# Reading a CARD-Domain Interface, One Substitution at a Time

The target is a CARD domain-containing protein from Candidatus Levybacteria, and the chain shown may be one domain of it. CARD domains are small helical bundles that typically mediate contacts between proteins. Every structure and binding outcome below is computed, not measured in a laboratory.

Target sequence: MLKHFYSYIVETESIEIELANLDLSEKEKEHLLRLVDSNINHSVVDTILSELCEEDKKEFLKHIKNKNQEKSWKMLYSKIQNAEEKIKKAAEDVKKEILEDIRALKKAK

The binder is a 72-residue, three-helix miniprotein.

Starting design: PSNEEIREEIARVMAEAEEAIKEPTSELQTLAAILFRRFVSTFKENGSEEVLEEFLEELKEDAEFIRELAAQ

Predicted complex (target, then binder):
Amino acid sequence: MLKHFYSYIVETESIEIELANLDLSEKEKEHLLRLVDSNINHSVVDTILSELCEEDKKEFLKHIKNKNQEKSWKMLYSKIQNAEEKIKKAAEDVKKEILEDIRALKKAK
Amino acid sequence: PSNEEIREEIARVMAEAEEAIKEPTSELQTLAAILFRRFVSTFKENGSEEVLEEFLEELKEDAEFIRELAAQ
Repeated sequence: MLKHFYSYIVETESIEIELANLDLSEKEKEHLLRLVDSNINHSVVDTILSELCEEDKKEFLKHIKNKNQEKSWKMLYSKIQNAEEKIKKAAEDVKKEILEDIRALKKAK
Repeated sequence: PSNEEIREEIARVMAEAEEAIKEPTSELQTLAAILFRRFVSTFKENGSEEVLEEFLEELKEDAEFIRELAAQ
């Protein structure tokens, strides 16, 4: 299920695998994944907004709020050079840091 | 005043959630605190009213989740 316009190019399976090694219920894993999603989403959106002028920022946020994937990508392709690559990098950077935090927690004894 | 009111609400929501999870007692609470604090740190650096309003509902949802975890 795709939650965000960029979800088809971002995967969280690696994080899900690392969470599976913790003694957590399915509800607890779901809640943690919502927090993970918040982190990734904010990083992606922040990256996008840093590339847009003020008028375009408002229009872009409107497309996100309306969950309009087509208009979101159409705008990004026209306004941001290498938009898909930049979005992937923003998401991957956050995922890497989160994975490091989970792995550090497992080794803290 | 509108931007200021949003920032005050953000500060209140953050403070209530942080108080709830300030002494985590489990791996779950510890990881949740790490993730929540990372998300919150970006709000401190953003100045745009549109960005703050856009993410305020997400912040409230995450903070409610933190408080729910702490109540366990």

In the modelled complex, binder helices 2 and 3 lie against the target. From helix 2, Leu28, Leu31 and Leu35 meet target Leu24, Leu32, Leu35, Val36, Ile98 and Ile102, while Arg38 forms a salt bridge with target Glu97 and Phe39 rests by target Ser38 and His42. From helix 3, Glu50 pairs with target Lys58, Phe55 reaches target His42 and Val45, Asp62 hydrogen bonds to target Ser38, and Phe65 sits on target His31 and Leu35. Each step changes the running best, which starts as this design.

## 1. E27L + E50D + F55L + L69G

What happens when four positions change together? Binder Glu27 touches target Leu105, Glu50 holds its salt bridge to target Lys58, and Phe55 lies against target His42 and Val45. Leu69 has no lasting target contact.

Result: predicted affinity is much lower, and the starting design stays the running best. Leu27 gains target Leu22 and Leu24, but Asp50 loses the salt bridge and sits near target Glu54, which is also negative. Leu55 keeps only a marginal contact with His42. The lost charge pairing and the smaller side chain at 55 may both contribute, though the step cannot separate them.

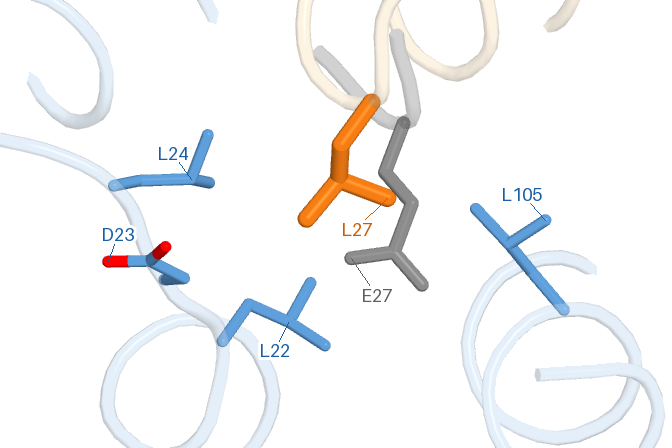
E27L on the binder, with the old side chain gray, the new one orange, and target Leu22, Asp23, Leu24 and Leu105 blue. These views use one predicted model apiece and draw its polar contacts as dashes; some don't hold up in repeat predictions, and the text doesn't count them.

## 2. R38Y + D62E

Can an aromatic ring stand in for a positive charge? Binder Arg38 contacts target Asn39 and Glu97, with a salt bridge to the latter. Asp62 touches target Leu35 and hydrogen bonds to target Ser38.

Result: the pair is predicted to weaken binding, so the running best is unchanged. Tyr38 hydrogen bonds to target Asp101 and to the backbone of Glu97, and also reaches Ile98. Glu62 keeps Leu35 but loses the bond to Ser38. A likely factor is the loss of Arg38's positive charge beside acidic target residues.

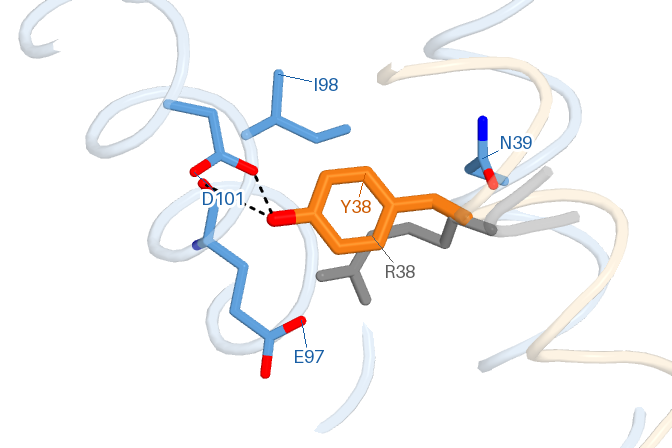
R38Y on the binder, shown with target Asn39, Glu97, Ile98 and Asp101.

## 3. F39Y + D62N

What do a hydroxyl at 39 and a neutral side chain at 62 do? Binder Phe39 sits against target Ser38 and His42, and its backbone hydrogen bonds to target Asn39. Asp62 has the contacts described in the previous step.

Result: predicted affinity is higher, and this version becomes the running best. Tyr39 keeps its predecessor's contacts and adds target Leu35; Asn62 keeps both Leu35 and the hydrogen bond to Ser38. Perhaps Tyr suits this mixed patch because it joins an aromatic ring to a polar group, but the two substitutions are not tested apart.

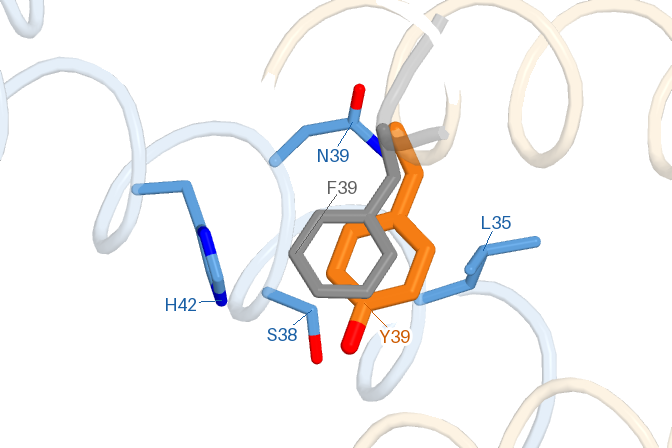
F39Y on the binder, shown with target Leu35, Ser38, Asn39 and His42.

## 4. F36M + N46H

How much depends on two residues at the margins? Binder Phe36 only grazes target Leu35. Asn46, near the end of helix 2, contacts target Asp46 and hydrogen bonds to it.

Result: predicted affinity is lower, and the running best stays as it was. Met36 grazes Leu35 just as Phe did, and His46 keeps a hydrogen bond to Asp46 with less surrounding contact. These small changes do not clearly explain the loss.

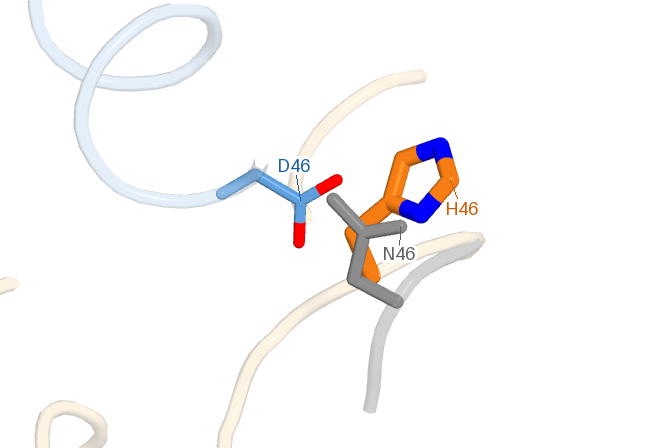
N46H on the binder, shown with target Asp46.

## 5. L28M + L35I + N46E + F55L

Does swapping one greasy side chain for another preserve the fit? Binder Leu28 touches target Leu24, Glu28 and Leu32. Leu35 meets target Leu35, Val36 and Ile98, with a backbone hydrogen bond to target Asn39. Asn46 and Phe55 still contact target Asp46 and target His42 and Val45, respectively.

Result: the set is predicted to weaken binding severely and is not carried forward. Met28 keeps all its contacts, but Ile35 retains only target Leu35, Glu46 has no lasting partner, and Leu55 just grazes His42. One plausible reading is that similar hydrophobicity does not make up for a changed shape; the share of each substitution is unknown.

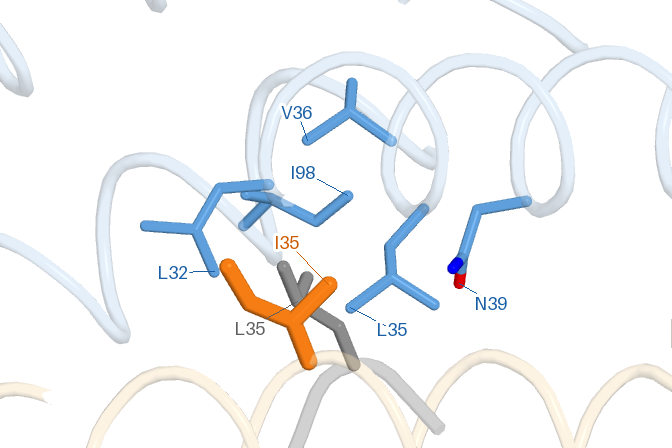
L35I on the binder, shown with target Leu32, Leu35, Val36, Asn39 and Ile98.

## 6. F43L + E54V

Is there room to vary these two sites? Binder Phe43 rests on target His42, and Glu54 lies along target Lys65.

Result: predicted affinity is about the same, and the running best is kept. Leu43 still meets His42, while Val54 shifts from Lys65 to target Leu61. Exchanging a charged neighbor for a greasy one may roughly balance out.

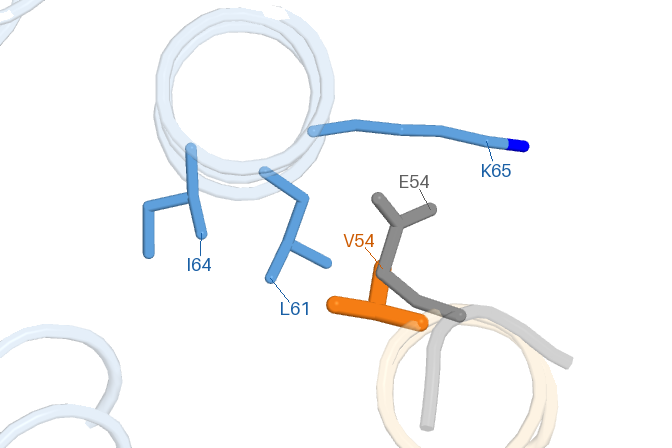
E54V on the binder, shown with target Leu61, Ile64 and Lys65.

## 7. L31K + F65Y

What does a positive charge do in the middle of helix 2? Binder Leu31 sits between target Leu32 and Ile102. Phe65 contacts target His31 and Leu32.

Result: predicted affinity drops sharply, leaving the running best in place. Lys31 gives up both partners and touches target Leu22 instead; Tyr65 keeps His31 but not Leu32. Probably a charged side chain is poorly suited to such a nonpolar spot, although F65Y may also matter.

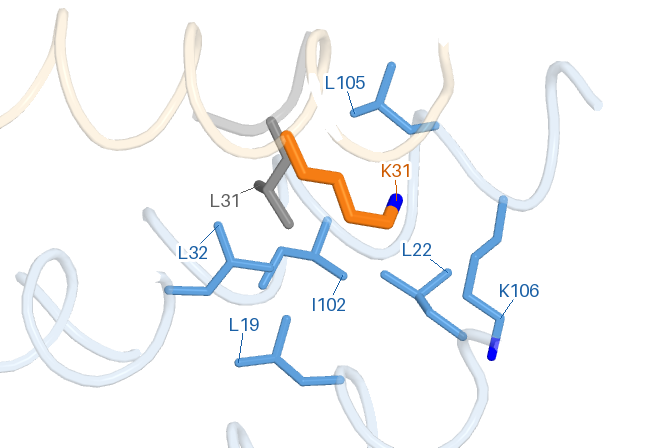
L31K on the binder, shown with target Leu19, Leu22, Leu32, Ile102, Leu105 and Lys106.

## 8. I21M + Y39F + T42I + N62D

What if positions 39 and 62 return to their original residues while two others change? Binder Ile21 has no lasting target contact, and Thr42 touches target His42. Tyr39 meets target Leu35, Ser38 and His42; Asn62 contacts Leu35 and hydrogen bonds to Ser38.

Result: this combination is predicted to weaken binding, and the running best remains. Ile42 gains target Asn39 and Ser43, and Asp62 keeps its contacts, while Phe39 loses only Leu35. The contacts do not explain the drop, but it fits with the earlier gain from Tyr39 and Asn62 together.

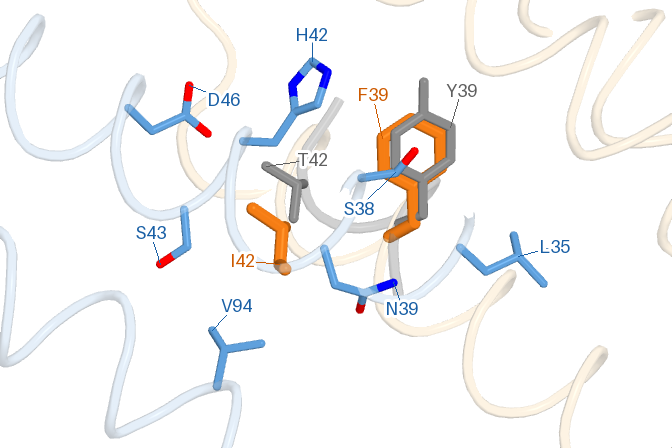
Y39F and T42I on the binder, shown with target Leu35, Ser38, Asn39, His42, Ser43, Asp46 and Val94.

## 9. T30M + T42N + N46M + F65T

Can helix 2 take longer side chains while helix 3 gives up a ring? Binder Thr30 touches target Leu105, Thr42 touches target His42, Asn46 hydrogen bonds to target Asp46, and Phe65 covers target His31 and Leu32.

Result: predicted affinity rises, and all four substitutions join the running best. Met30 stays on Leu105, Asn42 makes only faint contact with target Asn39 and His42, and Met46 turns to His42 and Val45. Thr65 keeps His31, which binder Leu69 now reaches too. Met46's nonpolar contacts may help, but no single substitution can claim the gain.

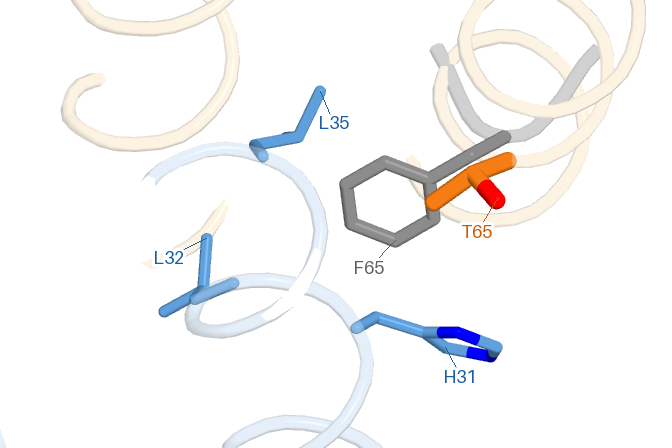
F65T on the binder, shown with target His31, Leu32 and Leu35.

## 10. L35N + Y39N

Could small polar side chains serve at the center of helix 2? Binder Leu35 contacts target Leu35, Val36 and Ile98, and Tyr39 contacts target Ser38 and His42. Both backbones hydrogen bond to target Asn39.

Result: the double substitution is predicted to weaken binding greatly, so it is dropped. The backbone bonds survive, and new side-chain hydrogen bonds form to Asn39 and His42, but the nonpolar and aromatic contacts vanish. The added polar bonds probably do not repay that loss.

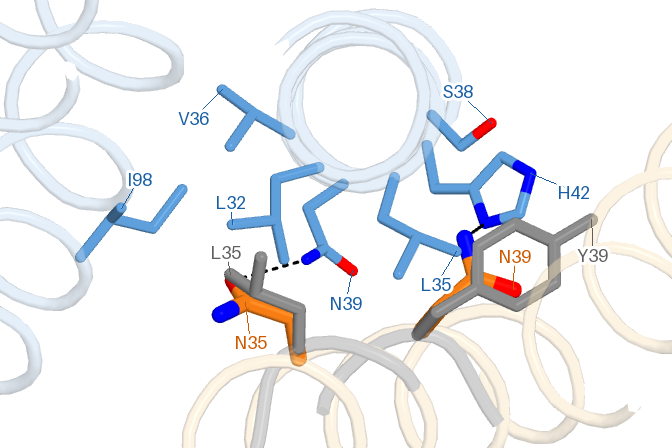
L35N and Y39N on the binder, shown with target Leu32, Leu35, Val36, Ser38, Asn39, His42 and Ile98.

## 11. L28F + L35E

How does position 35 take a negative charge, with a ring placed at 28? Binder Leu28 touches target Leu24, Glu28 and Leu32; Leu35 has the same contacts as in the previous step.

Result: predicted affinity is lower, and the running best does not change. Phe28 holds all three partners. Glu35 keeps target Leu35 and Ile98 and hydrogen bonds to Asn39, but now sits near target Asp101. Repulsion between those two negative charges is a likely cost.

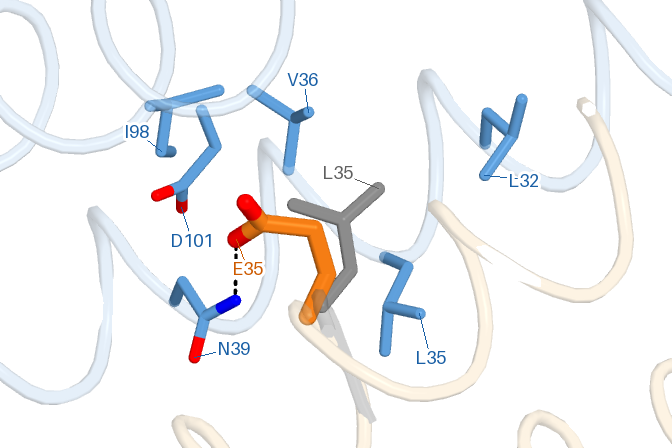
L35E on the binder, shown with target Leu32, Leu35, Val36, Asn39, Ile98 and Asp101.

## 12. F43L + N62H

Will a larger ring at 62 make up for a smaller side chain at 43? Binder Phe43 touches target His42, while Asn62 contacts target Leu35 and hydrogen bonds to Ser38.

Result: there is essentially no predicted change, and the running best stands. Leu43 now only skims His42. His62 keeps the hydrogen bond to Ser38 and adds contact with target Arg34, so a small loss and a small gain may cancel.

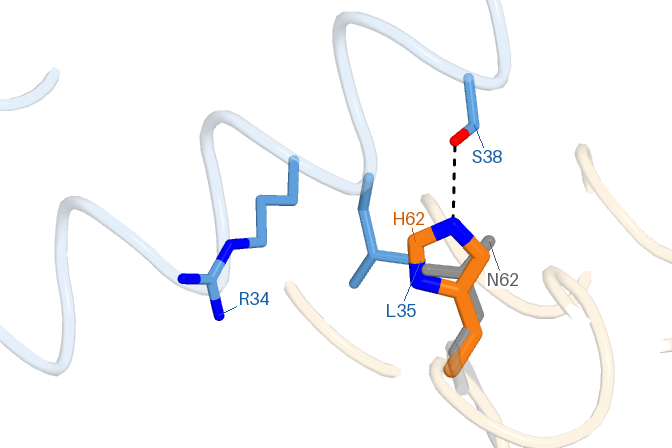
N62H on the binder, shown with target Arg34, Leu35 and Ser38.

## 13. L28A + E68F

What follows from trimming helix 2 while enlarging helix 3? Binder Leu28 touches target Leu24, Glu28 and Leu32. Glu68 only skims target His31.

Result: the pair is predicted to strengthen binding and becomes the running best. Ala28 keeps only Glu28, whereas Phe68 covers target Lys27 and His31. The new aromatic contact may outweigh what Leu28 gives up, though the two are never separated.

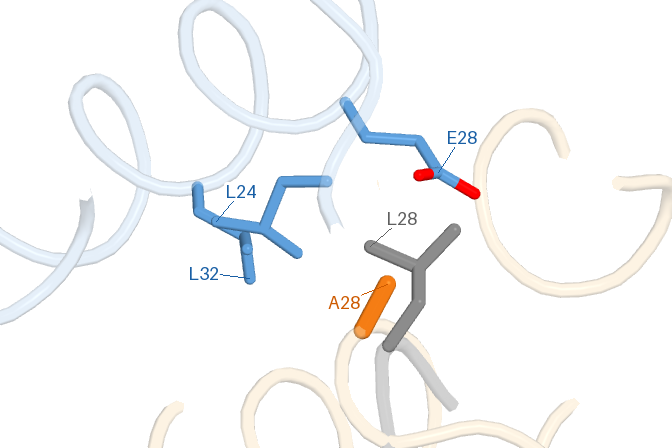
L28A on the binder, shown with target Leu24, Glu28 and Leu32.

## 14. L35M + Y39H + V51F + N62H

How much reshaping can the center take at once? Binder Leu35 meets target Leu35 and Ile98, with a backbone hydrogen bond to Asn39. Tyr39 touches target Ser38 and His42, Val51 touches target Leu49, and Asn62 pairs with Ser38 beside Leu35.

Result: predicted affinity is far lower, and the running best is retained. Met35 trades Ile98 for target Val36 and loses the backbone bond. His39 keeps only His42, Phe51 moves to His42 and Val45, and His62 hydrogen bonds to Asn39 instead of Ser38. The disturbed fit at 35 and 39 is a reasonable suspect, but not an isolated one.

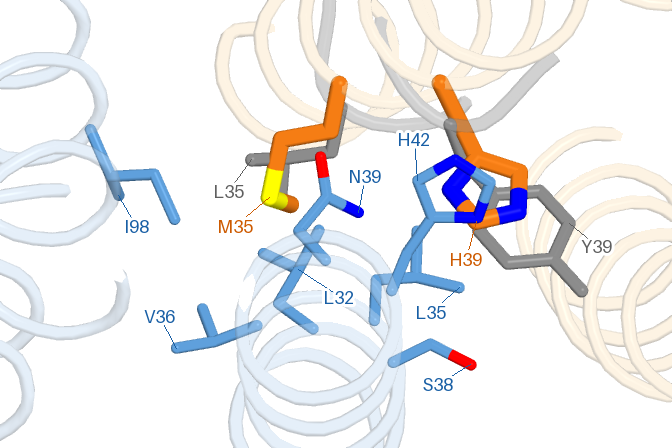
L35M and Y39H on the binder, shown with target Leu32, Leu35, Val36, Ser38, Asn39, His42 and Ile98.

## 15. T65F + F68E

Does it matter which of these two helix 3 positions carries the ring? Binder Thr65 touches target His31 and Leu35, and Phe68 covers target Lys27 and His31.

Result: the exchange is predicted to weaken binding, so the running best holds. Phe65 meets His31 and target Arg34, while Glu68 hydrogen bonds to His31 but leaves Lys27. The loss of Phe68's broad aromatic contact is a possible cause.

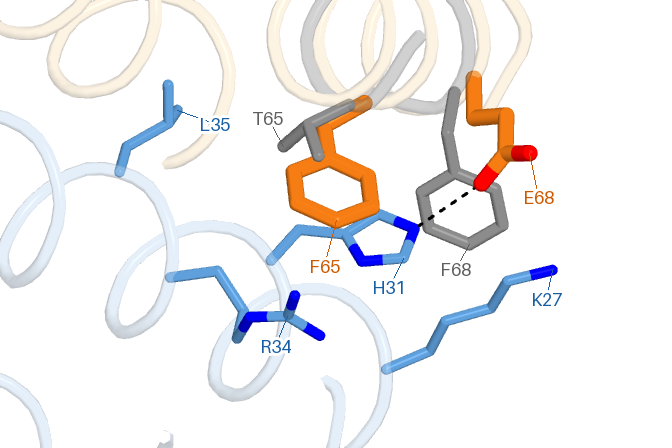
T65F and F68E on the binder, shown with target Lys27, His31, Arg34 and Leu35.

## 16. T65K + F68E

And if position 65 carries a positive charge instead? The starting contacts of binder Thr65 and Phe68 are those of the previous step.

Result: predicted affinity is again lower, and the running best is unchanged. Lys65 keeps His31 but loses Leu35; Glu68 again swaps its ring contacts for a hydrogen bond to His31. Losing Phe68 remains a plausible shared reason, since both steps include it.

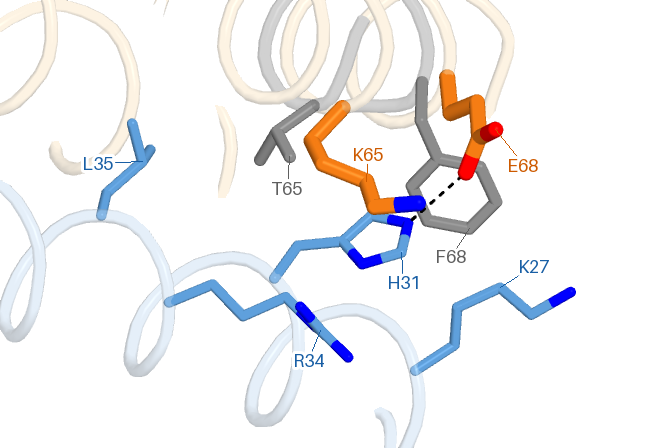
T65K and F68E on the binder, shown with target Lys27, His31, Arg34 and Leu35.

## The design that remains

The overall best is the version reached in step 13. It combines F39Y, D62N, T30M, T42N, N46M, F65T, L28A and E68F, and its predicted affinity is far higher than that of the starting design.

Final design: PSNEEIREEIARVMAEAEEAIKEPTSEAQMLAAILFRRYVSNFKEMGSEEVLEEFLEELKENAETIRFLAAQ

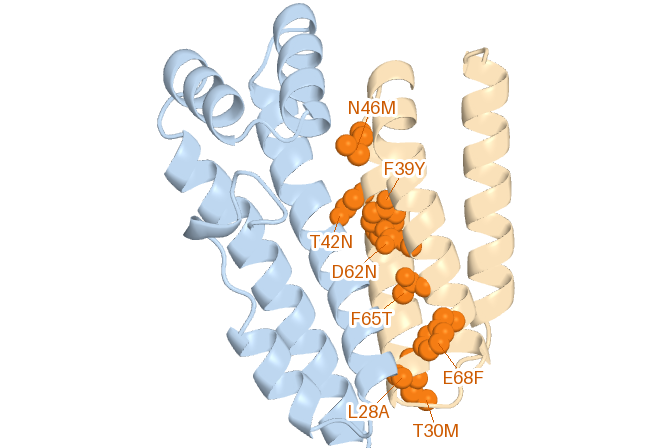
The whole final complex, with the target pale blue, the binder pale orange, and the side chains that differ from the start as orange spheres.

## What this target wants from a binder

The predictions favor a nonpolar center on binder helix 2. Leu31 and Leu35 face target Leu32, Leu35, Ile98 and Ile102, and every replacement tried at either position accompanies a loss. At 35 that includes Ile, Met, Asn and Glu, so shape seems to matter as well as greasiness. Position 28 is more forgiving: Ala appears in the best design.

At 39, beside target Ser38 and His42, Tyr is favored; Phe, Asn and His all appear in weaker combinations. Arg38 suits the acidic pair Glu97 and Asp101, and its one replacement, Tyr, comes with a loss. Met46 near His42 belongs to an improved set, whereas His and Glu there do not.

On helix 3, the predictions favor Phe55 against His42 and Val45, and Phe68 over Lys27 and His31, with a modest Thr at 65. Asn62 is a good partner for Ser38 and Leu35. Glu50 opposite Lys58 also looks worth keeping, though shortening it is tried only alongside other changes. Positions 43 and 54 seem tolerant.

What to avoid, on this evidence, is charge or small polar groups in the nonpolar center, negative charge near Asp101, and a smaller residue in place of Phe55. Most substitutions are tested in company, so these are leanings to check one at a time, not settled rules.